# Changing a nanobody against UPF0235 protein OMAG_001070

The target was UPF0235 protein OMAG_001070, from Candidatus Omnitrophota.

Target sequence: MRIEIKVIPKSSRVLVSEENGILKVYVRDAPDKGKANKSVIELIAEKYNVSKNKVKIIRGETSRNKILEIEL

Starting nanobody, numbered sequentially along the chain: QVQLQESGGGLVQAGGSLRLSCAASGRTSSINTMGWFRQAPGKEREFVAAVYVIVGSTYNADSVKGRFTISRDNAKNTVSLQMNSLKPEDTAVYYCAASEIMSIREKYFDYWGQGTQVTVSS

All structures and outcomes here came from computed predictions of the interface, not from measurements of binding.

## Step 1: Positions 32 and 108

Changing the binder's asparagine 32 to glutamate in CDR1 and tyrosine 108 to isoleucine in CDR3 made predicted binding stronger, and this became the baseline. Residue 32 only grazed target Met1 and Arg2 in either form. Tyr108 had hydrogen-bonded to target Glu4 and rested against Glu4 and Ile67, whereas Ile108 kept just the Glu4 packing. The contacts did not explain the gain, and neither change could be credited alone.

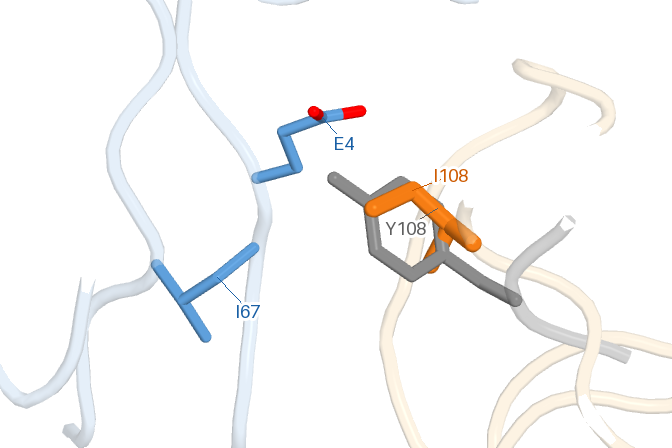
Tyrosine 108 (old side chain, gray) to isoleucine (new, orange), with target Glu4 and Ile67 in blue. The close-ups each come from a single predicted structure, whose polar contacts are dashed; the description keeps to bonds found in a majority of the models.

## Step 2: Positions 52 and 105

Tyrosine 52 to glutamine in CDR2, with arginine 105 to histidine in CDR3, was predicted to be severely damaging. Gln52 lost the tyrosine's hydrogen bond to the target's Gly21 backbone, and binder Tyr59 came away from target Asn20. His105 touched target Glu4 and Ile22 but replaced arginine's salt bridge to Glu4 with a hydrogen bond. A mostly neutral histidine may have suited that carboxylate less well, although either change could have been responsible.

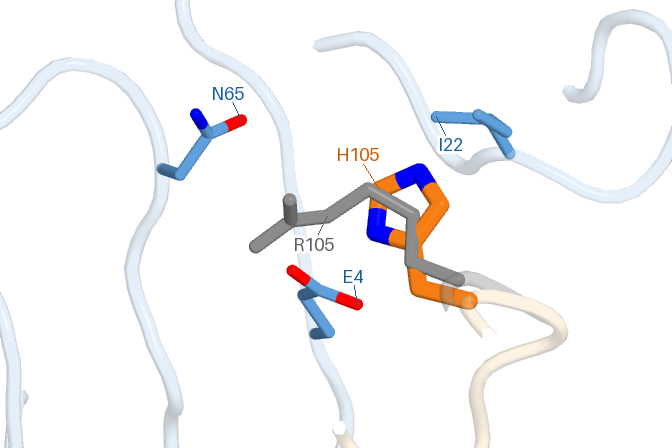
Arginine 105 to histidine, with target Glu4, Ile22 and Asn65.

## Step 3: Positions 101 and 108

With isoleucine 101 to glutamate and isoleucine 108 to glutamate, both in CDR3, the design was expected to be a much weaker binder. Ile101 had nestled against target Arg2, Ile3, Glu4 and Ile67, and Ile108 against Glu4. The variant could not be placed reliably on the target. Plausibly, the carboxylates spoiled nonpolar packing and repelled Glu4.

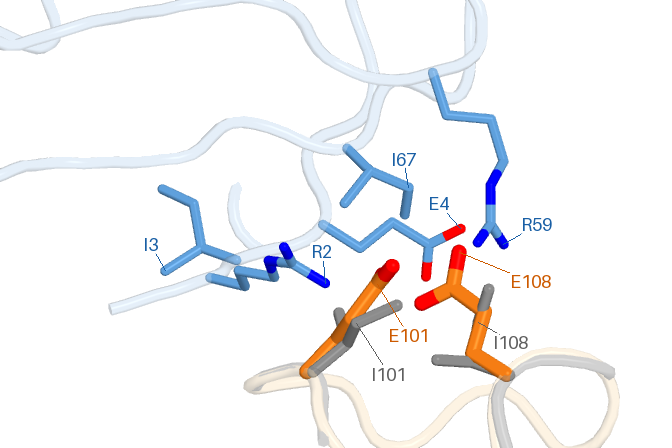
Isoleucines 101 and 108 to glutamate, laid onto the baseline pose, with target Arg2, Ile3, Glu4, Arg59 and Ile67.

## Step 4: Position 52

Tyrosine 52 to lysine was predicted to be tolerated, with no clear gain. Lysine preserved the hydrogen bond to the target's Gly21 backbone and added a salt bridge to target Glu18, while binder Arg105 picked up contact with target Ile22. The cost of drawing charged groups out of water may have offset the new pairing. The baseline kept Tyr52.

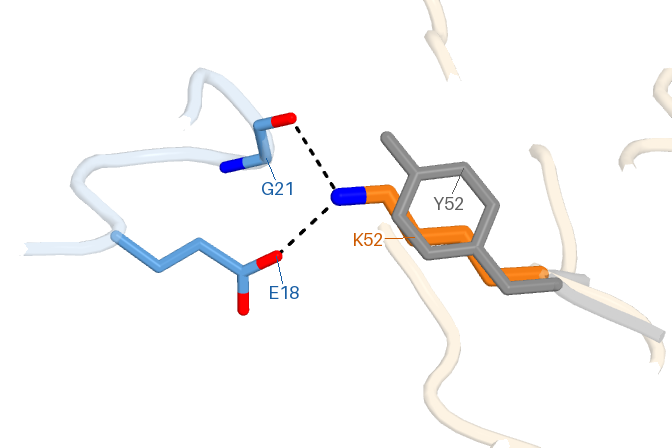
Tyrosine 52 to lysine, with target Glu18 and Gly21.

## Step 5: Position 103

Serine 103 to arginine, in CDR3, was predicted to destabilize the complex greatly. The small serine had sat against target Glu4 and hydrogen-bonded to it, and with arginine no dependable binding arrangement emerged. Although its charge complemented Glu4, the long side chain probably did not fit.

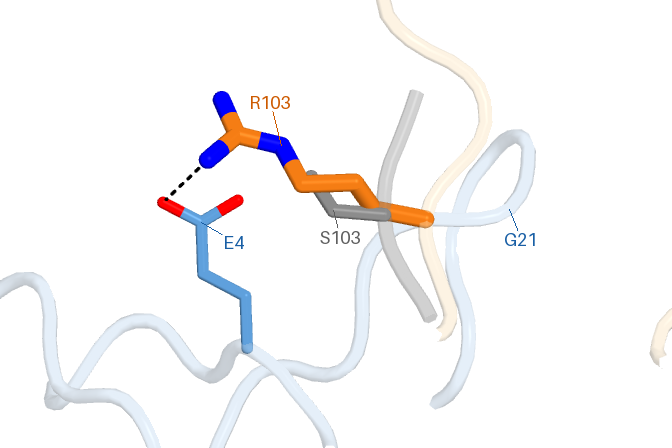
Serine 103 to arginine, with target Glu4 and Gly21.

## Step 6: Positions 101 and 108

Isoleucine 101 to valine plus isoleucine 108 to methionine left predicted binding about the same. Val101 retained the contacts with target Arg2, Ile3, Glu4 and Ile67, and Met108 reached Ile67 as well as Glu4. Binder Glu32 also engaged target Met1 and the Arg2 backbone. Compared with step 3, this suggested that nonpolar character mattered more than exact shape. Neither change was kept.

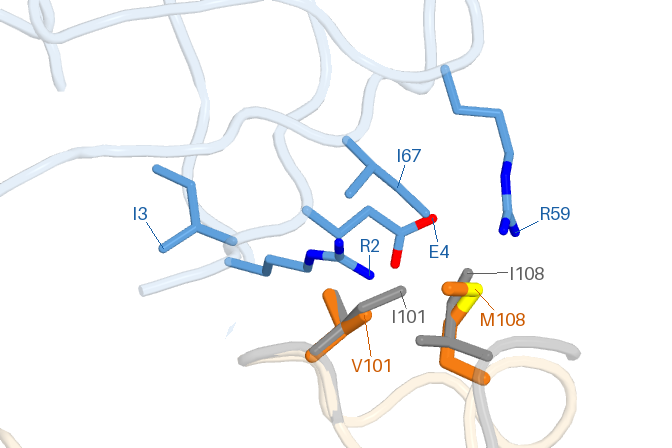
Isoleucine 101 to valine and isoleucine 108 to methionine, with target Arg2, Ile3, Glu4, Arg59 and Ile67.

## Step 7: Position 102

Methionine 102 to arginine, in CDR3, was predicted to be advantageous and joined the baseline. Both residues lay against target Ile3 and made backbone-to-backbone hydrogen bonds with Arg2 and Glu4, as neighboring strands do in a sheet. The only added contact was between binder Arg105 and target Asn65. Arginine's long hydrocarbon stem apparently stood in for methionine, but its own contacts did not explain the gain.

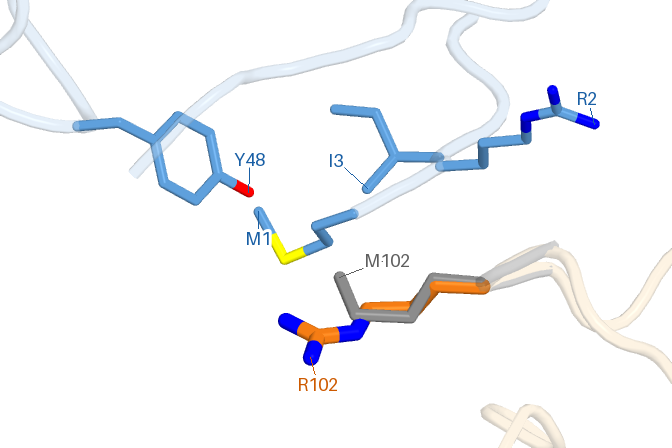
Methionine 102 to arginine, with target Met1, Arg2, Ile3 and Tyr48.

## Step 8: Position 102

Predicted binding was weaker after changing arginine 102 to serine. Serine kept the backbone pairing and the contact with target Ile3, and even added a hydrogen bond to the Arg2 backbone. Binder Glu32 gained contacts with target Met1 and Arg2, while binder Arg105 lost target Asn65. The extra contacts seemingly could not replace arginine's length or charge.

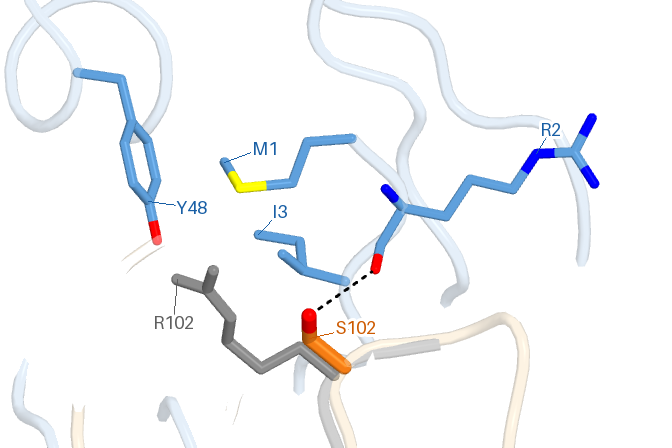
Arginine 102 to serine, with target Met1, Arg2, Ile3 and Tyr48.

## Step 9: Position 57

Serine 57 to glycine, in CDR2, was predicted to stabilize the complex and was carried forward. Neither residue made lasting contact with the target, but the surroundings rearranged. Binder Ile54 and Val55 settled against target Met1, and binder Tyr59 traded its contacts with target Glu18 for a hydrogen bond to the Asn20 backbone. Binder Tyr52 lost its bond to target Gly21. Glycine's backbone freedom may have let the loop sit more comfortably.

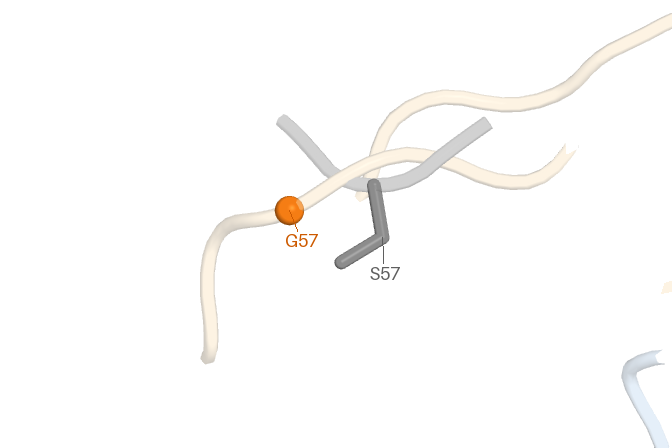
Serine 57 to glycine, with no target residue close enough to be drawn.

## Step 10: Position 108

Isoleucine 108 to lysine was predicted to be damaging. Lysine still leaned on target Glu4, but formed no salt bridge and brought its positive charge near target Arg59. That repulsion may have outweighed new contacts from binder Glu32 to target Met1 and from binder Val55 to target Tyr48.

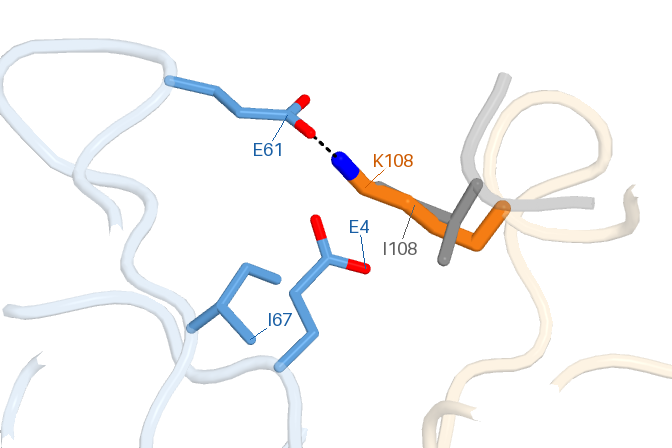
Isoleucine 108 to lysine, with target Glu4, Glu61 and Ile67.

## Step 11: Position 100

Changing glutamate 100 to glutamine, in CDR3, made no real difference to predicted binding. Both side chains merely brushed target Arg2, so there was no salt bridge to lose when the charge was removed. The baseline retained Glu100.

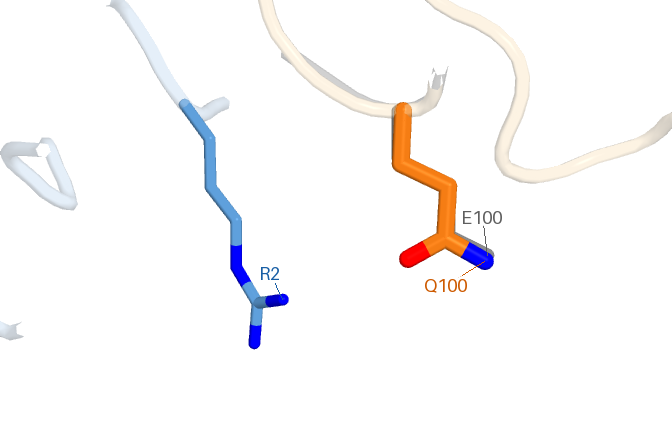
Glutamate 100 to glutamine, with target Arg2.

## Step 12: Position 102

Reverting arginine 102 to methionine gave a design expected to be a much weaker binder. In the Gly57 baseline, Arg102 formed a salt bridge with target Glu18, which methionine could not supply, though it kept the backbone pairing. CDR2 also slipped back: binder Ile54 and Val55 left target Met1, and binder Tyr52 and Tyr59 returned to target Gly21 and Glu18, respectively. The loss exceeded the gain in step 7, suggesting that Arg102 and Gly57 worked together.

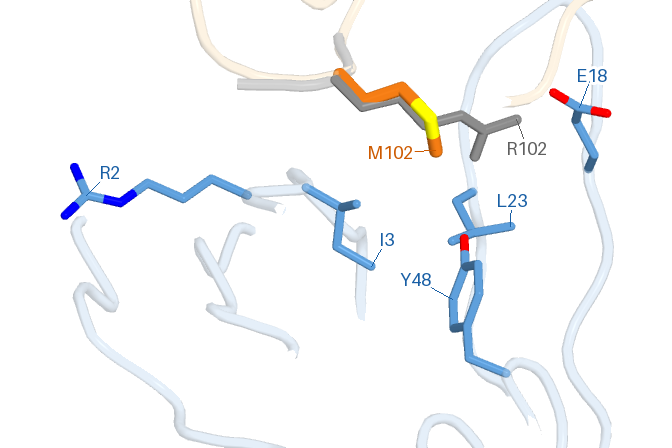
Arginine 102 to methionine, with target Arg2, Ile3, Glu18, Leu23 and Tyr48.

## Step 13: Position 52

Tyrosine 52 to glutamate weakened predicted binding. By now Tyr52 only skimmed target Glu18 and Gly21, and Glu52 found no consistent partner. Binder Val55 lost target Met1, and binder Tyr59 lost its bond to the target's Asn20 backbone. Since lysine had been tolerated here on an earlier baseline, repulsion from Glu18 was a plausible cause.

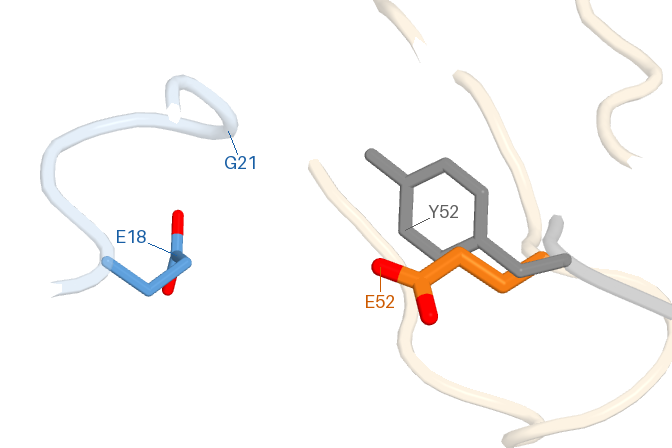
Tyrosine 52 to glutamate, with target Glu18 and Gly21.

## Step 14: Positions 104 and 105

Together, isoleucine 104 to aspartate and arginine 105 to tyrosine in CDR3 were predicted to destabilize the complex severely. Ile104 had covered target Gly21 and Ile22, and Arg105 had formed a salt bridge with target Glu4. The modelled variant had no trustworthy position on the target. Losing the nonpolar contact, the charge pair or both could have accounted for this.

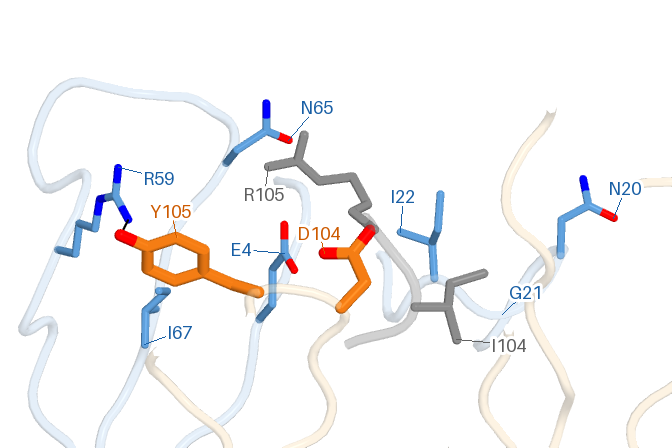
Isoleucine 104 to aspartate and arginine 105 to tyrosine, with target residues including Glu4, Gly21 and Ile22.

## Step 15: Positions 55 and 102

The combination of valine 55 to glycine in CDR2 and arginine 102 to glutamine was expected to yield a weaker binder. Gly55 had no side chain to set against target Met1. Gln102 maintained the backbone pairing and the contact with target Ile3 but lacked the salt bridge to Glu18. Binder Tyr59 shifted from target Asn20 back to Glu18. This step alone could not separate the two changes.

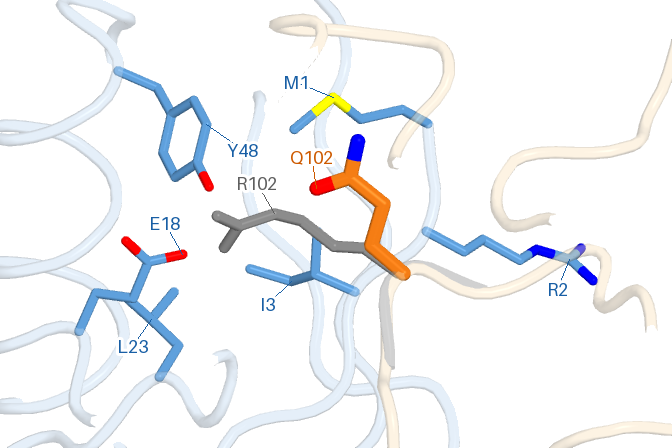
Arginine 102 to glutamine, with target Met1, Arg2, Ile3, Glu18, Leu23 and Tyr48.

## Step 16: Position 102

On its own, arginine 102 to glutamine was also predicted to be damaging. The salt bridge to target Glu18 again disappeared, as did the bond from binder Tyr59 to the target's Asn20 backbone. Glutamine was therefore enough to cause a loss with Val55 present, suggesting that a neutral polar group could not substitute for arginine.

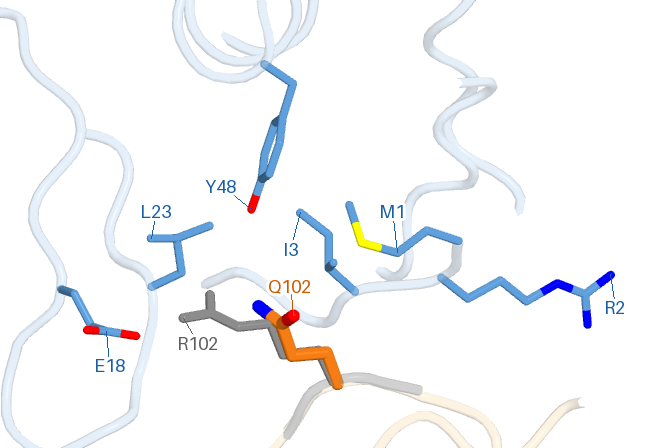
Arginine 102 to glutamine alone, with target Met1, Arg2, Ile3, Glu18, Leu23 and Tyr48.

## Step 17: Position 104

Isoleucine 104 to tyrosine made predicted binding much weaker. Tyrosine still touched target Ile22 but no longer Gly21. A compact, branched side chain probably fitted against this glycine-containing loop better than a long aromatic one, although the modest shift in contacts did not fully explain so large a drop.

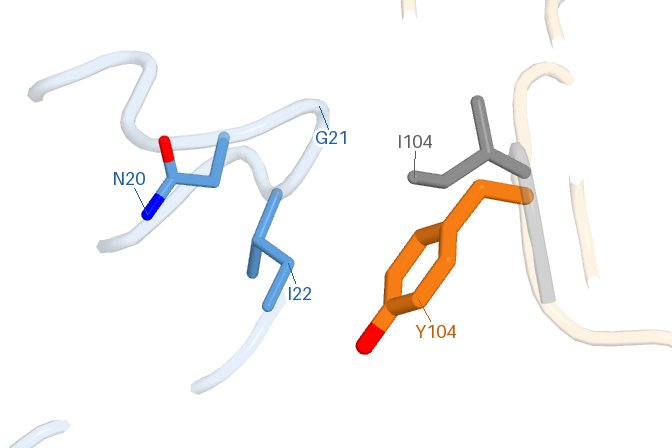
Isoleucine 104 to tyrosine, with target Asn20, Gly21 and Ile22.

## The best design and what the predictions favored

The best design came from step 9 and carried asparagine 32 to glutamate, serine 57 to glycine, methionine 102 to arginine and tyrosine 108 to isoleucine. Its interface was modelled with confidence, and it was expected to be a much stronger binder than the starting nanobody.

Final sequence: QVQLQESGGGLVQAGGSLRLSCAASGRTSSIETMGWFRQAPGKEREFVAAVYVIVGGTYNADSVKGRFTISRDNAKNTVSLQMNSLKPEDTAVYYCAASEIRSIREKIFDYWGQGTQVTVSS

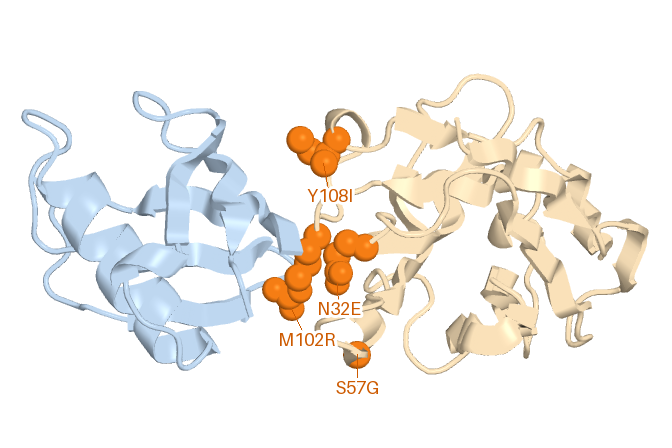
The final complex, with the target pale blue, the binder pale orange and the side chains that differ from the start as orange spheres.

The predictions favored a CDR3 paired with the target's Arg2 to Glu4 strand through the backbone of binder residue 102. Arginine there outperformed methionine, serine and glutamine, and in the best design it reached target Glu18. Around it, the favored binder had an aliphatic residue at 101, a small serine at 103 and isoleucine at 104 against target Gly21 and Ile22. Its Arg105 paired with target Glu4, though that position was never changed alone, and 108 was nonpolar. In CDR2, the predictions preferred Gly57, with binder Ile54 and Val55 on target Met1 and binder Tyr59 on target Asn20 and Gly21.

They disfavored bulky replacements at binder positions 103 and 104, glutamate at 52 and lysine at 108. Acidic residues at 101, 104 and 108 also fared badly, though only in paired changes. A charged side chain was predicted to help only where it seemed to have both room and a suitable partner.